Target, a DUF2442 domain-containing protein from Alphaproteobacteria: MTYSIRSVEVVRYPVLRVTFDDGFSGDYDLGDHIESGPVFAPLKDPKVFGEVAVAPGGRTFGWFLDREGHELDFCPDSTRIRLETEFVERLAEQHRSKRPAAE

Starting binder, a nanobody: QVQLVESGGGLVQAGGSLRLSCAASGFKHPVLAMAWFRRAPGKEREFVAAIIMSRDNTFYTDSVKGRFTISRDHAKNTVSLQMNSLRPEDTAVYYCAAVSLVLSGGTNKTYWGQGTRVTVSA

The predicted pose of the binder on its target:
Amino acid sequence: MTYSIRSVEVVRYPVLRVTFDDGFSGDYDLGDHIESGPVFAPLKDPKVFGEVAVAPGGRTFGWFLDREGHELDFCPDSTRIRLETEFVERLAEQHRSKRPAAE
Amino acid sequence: QVQLVESGGGLVQAGGSLRLSCAASGFKHPVLAMAWFRRAPGKEREFVAAIIMSRDNTFYTDSVKGRFTISRDHAKNTVSLQMNSLRPEDTAVYYCAAVSLVLSGGTNKTYWGQGTRVTVSA
Repeated sequence: MTYSIRSVEVVRYPVLRVTFDDGFSGDYDLGDHIESGPVFAPLKDPKVFGEVAVAPGGRTFGWFLDREGHELDFCPDSTRIRLETEFVERLAEQHRSKRPAAE
Repeated sequence: QVQLVESGGGLVQAGGSLRLSCAASGFKHPVLAMAWFRRAPGKEREFVAAIIMSRDNTFYTDSVKGRFTISRDHAKNTVSLQMNSLRPEDTAVYYCAAVSLVLSGGTNKTYWGQGTRVTVSA
């Protein structure tokens, strides 16, 4: 595992802001997981969603981390790759026009 | 004061190569990513390539994959774009961009260079 989670905060349901130890940060929209994955059904309740936590050492983040065999959590490396991909896609789209960032 | 300085543009025949460089200086916060964009005559500016500075993860638009390579100097905020097997449709002004984490709250700022012209003749 090459990435560690520094923090996770709820921006809005069902969006998390995930910050890594190196300072990289991105917003992770879990809407599709919640809609399509039975394992994620508890997260349909926004109160449960708001209980997201980071494991010791930032080795994972998610829910029910103290319930061995019942954790609902996310790999930092997989999450990082997804968020980097989305960051680049957003950068590309944001700057497609003739108007540079100097607005 | 933030500065991005591109270099390495010029005129080259189709099938040829060029190496662009971009030196970034004056940043007060870590640079998260550096990228190249290009603008061809009469077209919208488009993304070409990016590198995430923490692990050198690289991204390319489809039309340049396998021909262009973005790389960085780990000792400083400098990136290069090696452009091989150039085609007339690669003719454009190439812009270096750097994305910095400005402050808490997750806001990033993108800084731009002046651009360097690449002309690929048939």

The site centres on a target helix carrying polar E84 and T85, hydrophobic F87, V88 and L91, and then H95, with target Y3 nearby. All structures and binding changes here come from computation, and none has been checked by measurement. Numbering is sequential along each chain, with no antibody scheme. Each variant makes swaps in the incumbent, the best binder so far.

What does A50L+F59M+L101G do? In CDR2, A50 rests on target V88 and F59 on target E84, T85 and V88; CDR3's L101 has no regular partner. The variant comes out far behind in the prediction. No reliable pose emerges, so the cause is unclear.

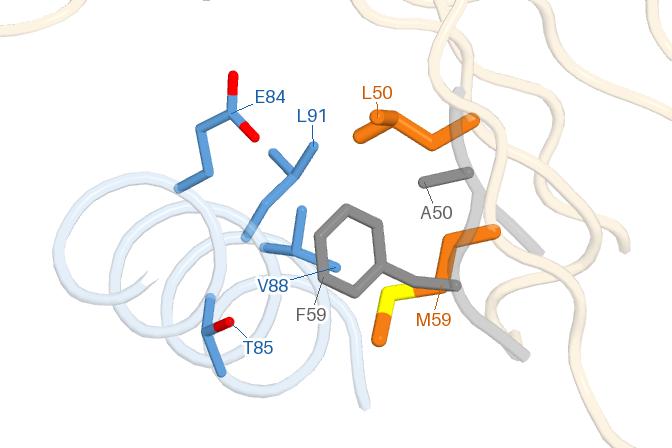
F59M and A50L (old side chains gray, new orange) beside target E84, T85, V88 and L91 (blue). Each close-up shows one of several predicted models, with close polar atoms joined by dashes; the text goes by what most predictions agree on, which may be fewer bonds.

How about I52K+R55Y+N108M? I52 lies against target E84 and F87, R55 hydrogen-bonds to target Y3, and N108 grazes target F87. The modelled interaction gets much weaker. The binder's placement is uncertain, though burying a charge at 52 may be costly.

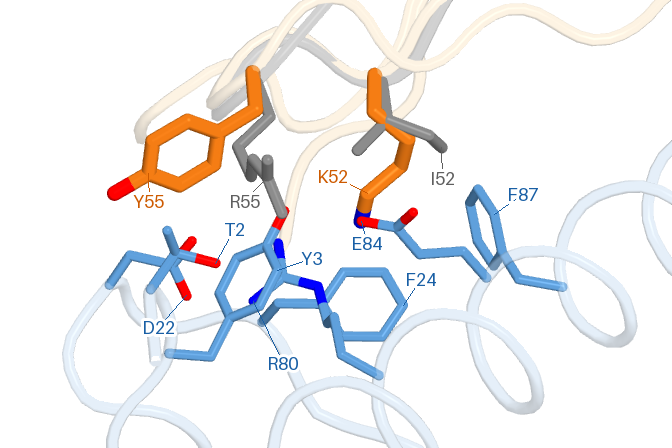
I52K and R55Y, overlaid on the earlier pose, near target Y3, E84 and F87.

With A50 touching target V88 and N57 hydrogen-bonding to target E84, how does A50F+N57K fare? It falls behind in the prediction, without a dependable pose. Phenylalanine may be too bulky at 50.

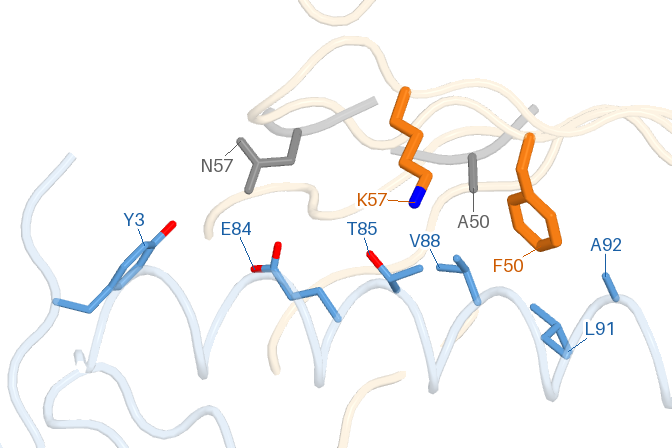
A50F and N57K near target E84, T85 and V88.

What if that same N57 changes together with CDR1's A33, which touches target F87, in A33L+N57R? The modelled interaction gets stronger, and this becomes the incumbent. L33 still meets F87, while R57 forms a salt bridge with target E84 and hydrogen-bonds to target T85 and the I81 backbone. Binder R55 also pairs with E84. Arginine's reach and multiple hydrogen-bond donors probably suit this polar patch, though leucine may contribute too.

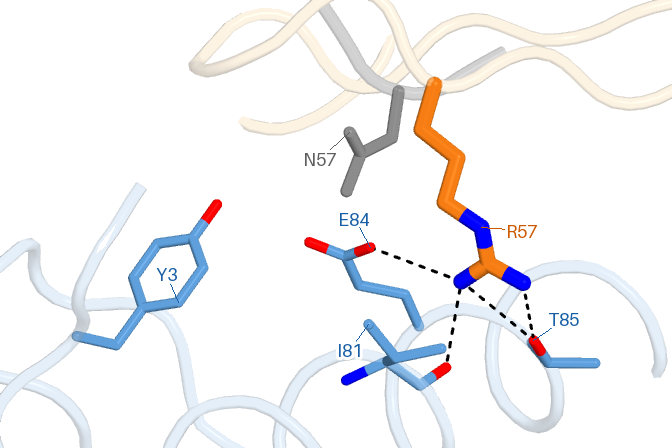
N57R beside target I81, E84 and T85.

Where does S54W+F59Y land, given that S54 brushes target Y3 and R80, and F59 covers target T85 and V88? Far behind in the prediction. There is no trustworthy pose to inspect, but tryptophan may overfill the space at 54.

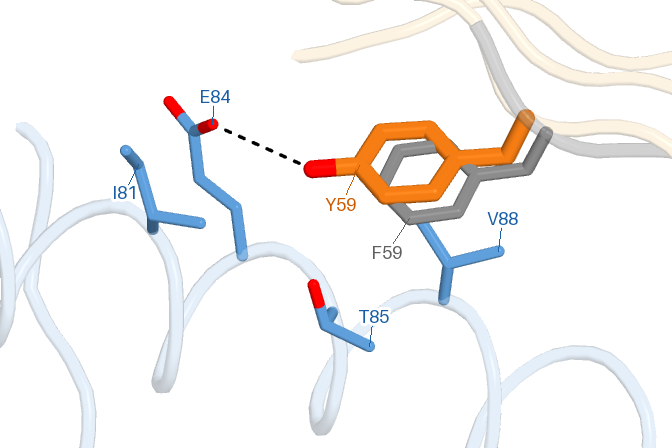
F59Y near target T85 and V88.

What happens with S54K+R55K+R57K? S54 skims target Y3 and R80, R55 engages target Y3 and E84, and R57 holds target I81, E84 and T85. The modelled interaction weakens sharply. K54 gains a salt bridge to target D22, but K55 only leans on Y3 and K57 keeps only the T85 bond. Both bridges to E84 vanish, suggesting that positive charge alone cannot replace arginine's geometry.

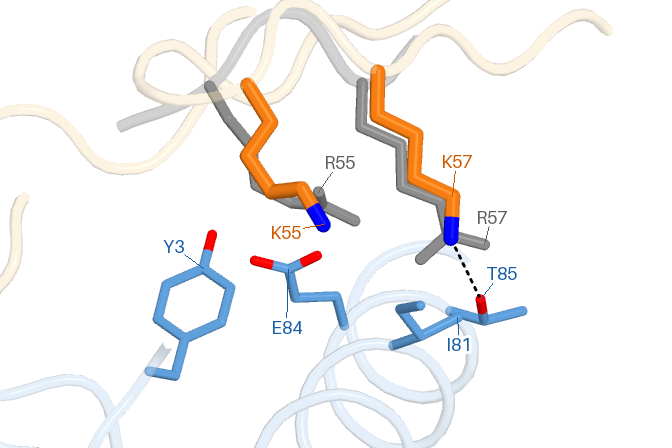
R55K and R57K near target Y3, E84 and T85.

How does R57M+F59H compare, changing the partners of target I81, E84, T85 and V88? It comes out behind in the prediction. M57 hardly reaches T85, H59 retains only V88, and binder R55 loses its hydrogen bond to target Y3. Methionine's inability to rebuild the polar network is a likely cost.

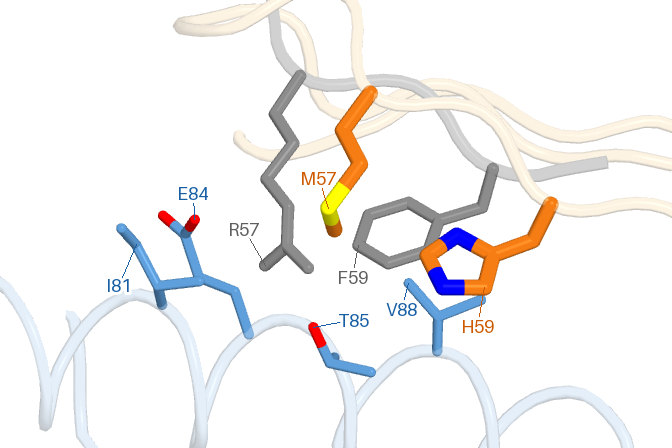
F59H and R57M beside target E84, T85 and V88.

And I52K+R57Y, where both old residues contact target E84, one by packing and one by charge? The modelled interaction becomes much weaker, with no settled pose. Both variants containing K52 fare poorly, although neither isolates it.

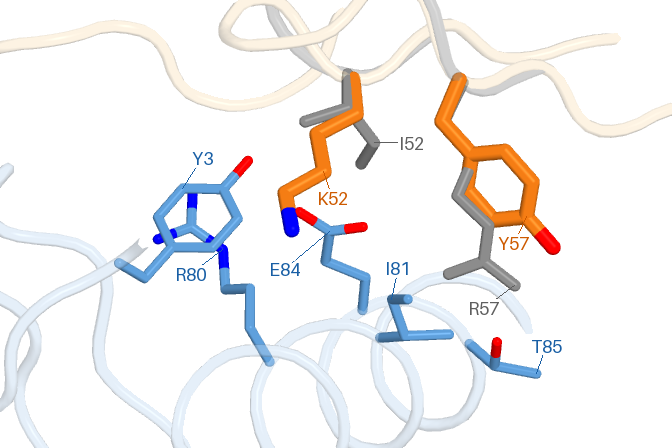
R57Y and I52K, overlaid on the earlier pose, near target I81, E84 and T85.

What comes of L33Y+S54T, with L33 against target F87 and S54 just reaching target Y3 and R80? The prediction puts it behind. Y33 touches target V88 as well as F87, while T54 has no lasting contact. The added packing does not explain the result.

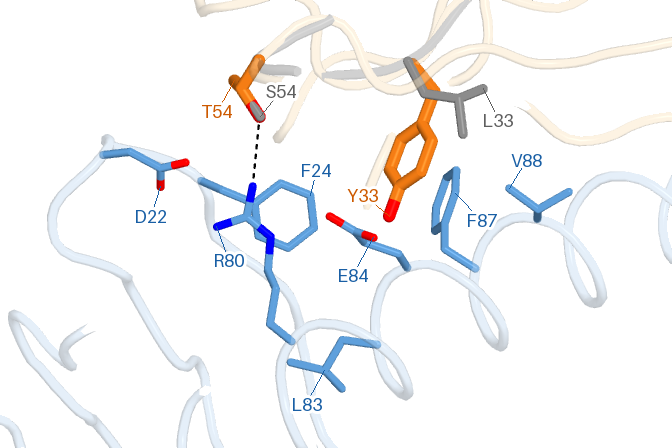
L33Y and S54T near target R80, F87 and V88, with the old binder overlaid on the new pose.

In CDR3, S104 has no regular partner and N108 rests on target F87, so what does S104D+N108Y do? It comes out ahead in the prediction, and both swaps are kept. Y108 lies against F87 and hydrogen-bonds to the target's S25 backbone, while D104 stays free. Binder L32 and L33 gain packing on target F87 and L91, respectively. An aromatic ring plausibly helps enclose this hydrophobic patch.

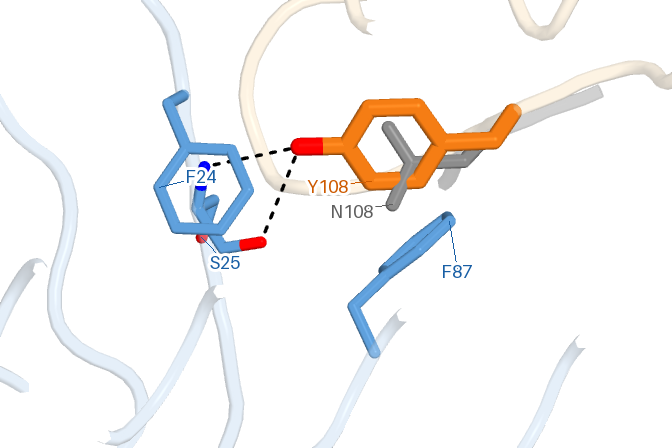
N108Y beside target F24, S25 and F87.

What about L32F+M53R+T110V? L32 touches target F24 and F87, M53 has no stable contact, and T110 grazes target L91 and H95. The modelled interaction strengthens, giving a new incumbent. F32 keeps both aromatic partners and adds target E84, while R53 and V110 make no new contacts. Binder S54 now bonds to target Y3, and R55 to the target's M1 backbone. Fuller packing at 32 may be the reason, though it is not tested alone.

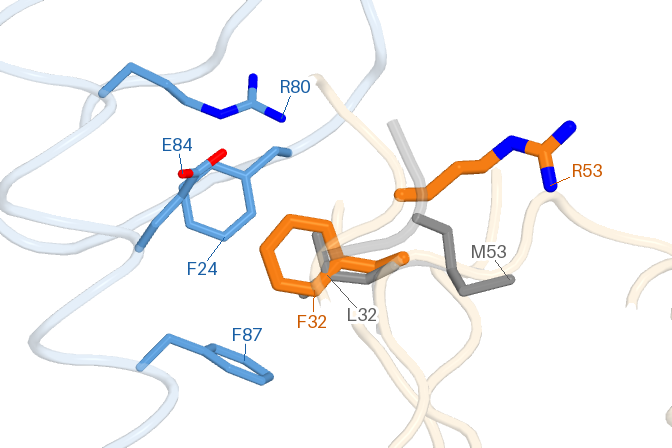
L32F and M53R near target F24, E84 and F87.

How does R57N+F59Y+V99F turn out? R57 holds target I81, E84 and T85, F59 covers target T85 and V88, and V99 meets target F87 and L91. It comes out behind in the prediction. The binder shifts, Y59 adds a hydrogen bond to T85, and F99 keeps valine's partners, but N57 merely brushes I81. Losing arginine's network probably outweighs the gains.

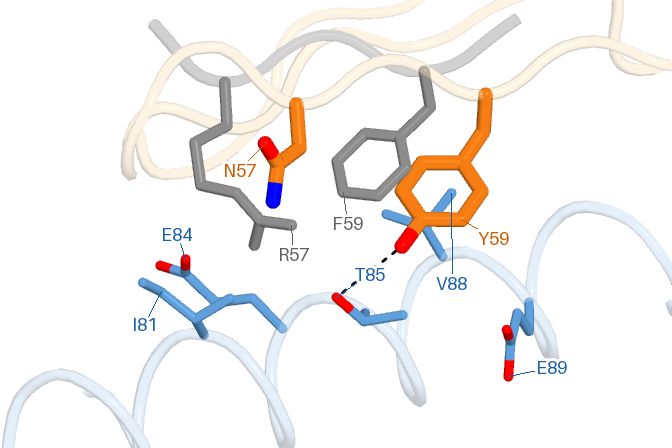
F59Y and R57N near target I81, E84, T85 and V88.

What follows from R55G+Y108F? By now R55 touches target M1 and Y3 and forms a salt bridge with target D77, while Y108 rests on target F87. The modelled interaction gets weaker. F108 preserves that packing but G55 loses every contact, which makes the missing arginine the likelier cause.

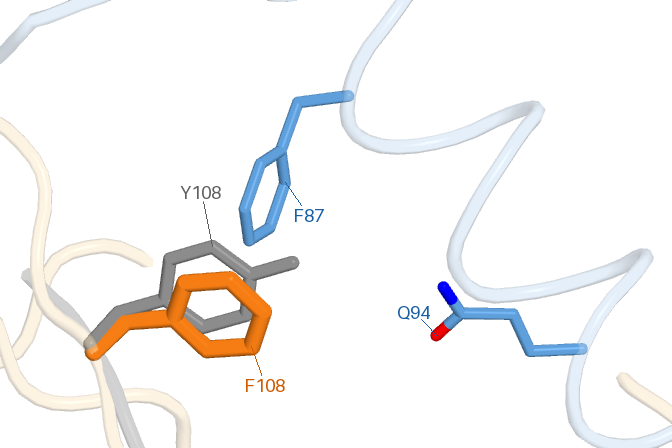
Y108F beside target F87 and Q94.

Where does F32W+L33I+R57T fall? F32 meets target F24, E84 and F87, L33 meets target F87 and L91, and R57 holds its polar patch. The variant is far behind in the prediction. W32 now lies on target D22 and F24, I33 loses L91, and T57 disengages. All three seem to loosen the hold on the helix.

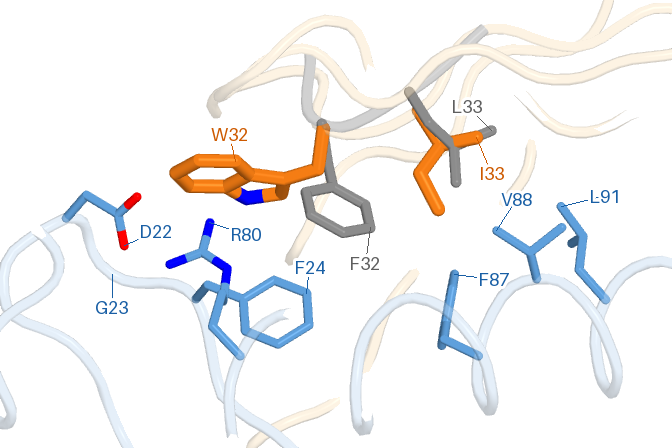
F32W and L33I near target D22, F24, F87 and L91.

What is the effect of A50V+F59Y+Y108F? A50 skims target V88, F59 covers target T85 and V88, and Y108 touches target F87. The modelled interaction gets far weaker. Yet V50 packs against V88, Y59 hydrogen-bonds to T85, and F108 adds target F24, so the contacts offer no clear explanation.

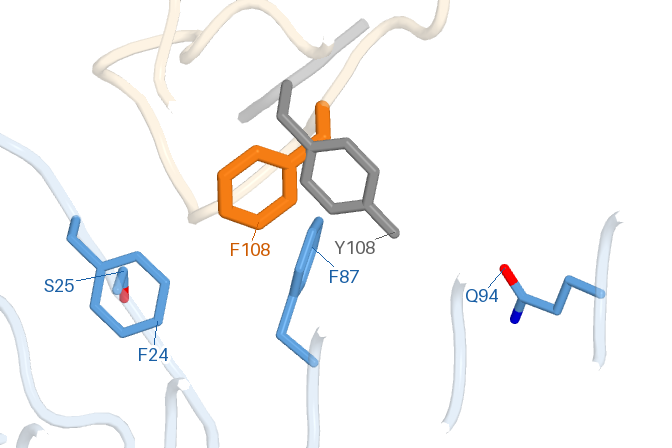
Y108F near target F24, S25 and F87.

What does V31P+L103G+K109Y do, when none of the three old residues consistently touches the target? It comes out ahead in the prediction and becomes the incumbent. The new residues make no steady contact either, but binder L101 now meets target F87, D104 meets target R17, and the G105 backbone bonds to target S25. Rigid proline and flexible glycine may reshape the loops so that their neighbours fit better.

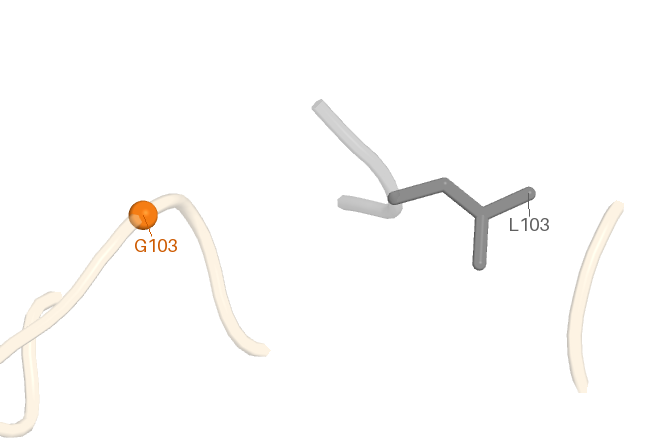
L103G, with the old binder overlaid on the new pose and no target residue close enough to draw.

How about F32I+R55V+G105Q? F32 lies against target F24 and F87, R55 engages target M1 and Y3, and G105 bonds to target S25. The prediction places it far behind. No pose is reliable, but smaller residues at 32 and 55 could shed contacts, and glutamine could strain the loop.

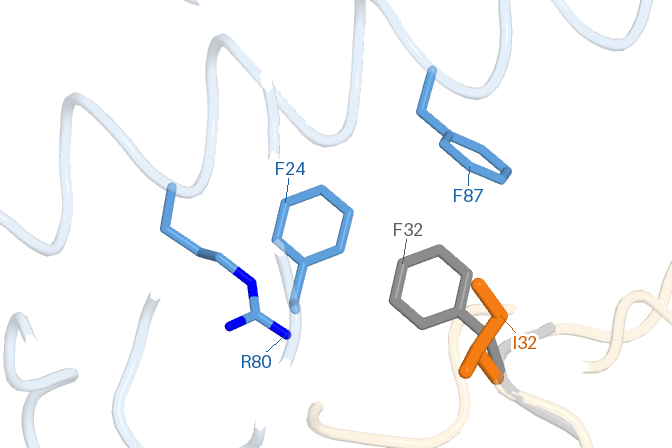
F32I, overlaid on the earlier pose, near target F24, R80 and F87.

What happens in S54A+T107G, where S54 hydrogen-bonds to target Y3 and T107 has no regular partner? The prediction is about level, and the incumbent stays. A54 only brushes target Y3, D22 and R80, and G107 remains free, suggesting that serine's bond is dispensable.

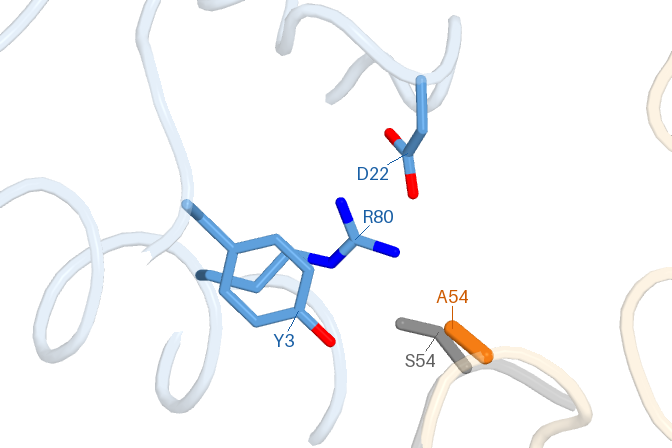
S54A near target Y3, D22 and R80.

The best design carries V31P+L32F+A33L+M53R+N57R+L103G+S104D+N108Y+K109Y+T110V and comes out far ahead of the start in the prediction: QVQLVESGGGLVQAGGSLRLSCAASGFKHPPFLMAWFRRAPGKEREFVAAIIRSRDRTFYTDSVKGRFTISRDHAKNTVSLQMNSLRPEDTAVYYCAAVSLVGDGGTYYVYWGQGTRVTVSA

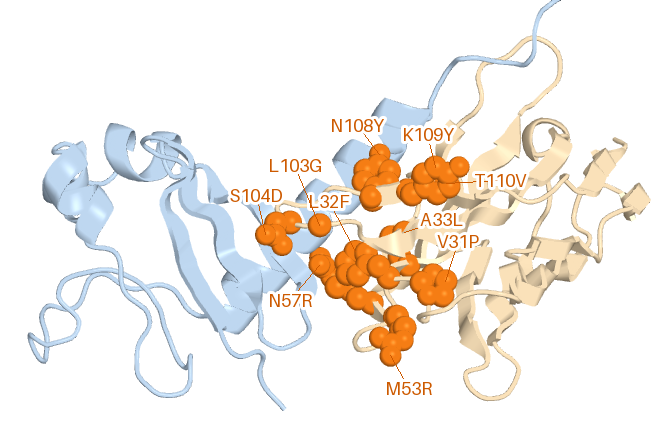
The final complex, with the target pale blue, the binder pale orange and side chains changed from the start as orange spheres.

For this target, the predictions favor arginine at binder position 57, spanning target I81, E84 and T85, and another at 55 against target M1 and Y3. They favor hydrophobic cover over target F24, F87 and L91, supplied by binder F32, L33, V99, L101 and Y108, the last also bonding to target Q94 and H95. Binder F47 and F59 cover target V88, framework F37, R45 and W112 meet target H95, and binder G105 and G106 offer backbone bonds to target S25.

The predictions disfavor replacing either arginine, enlarging A50, putting lysine at 52 or exchanging F59, though each of these is seen only alongside other swaps. They also suggest that an extra contact is no guarantee of improvement, and that loop residues away from the target can matter by positioning those that touch it.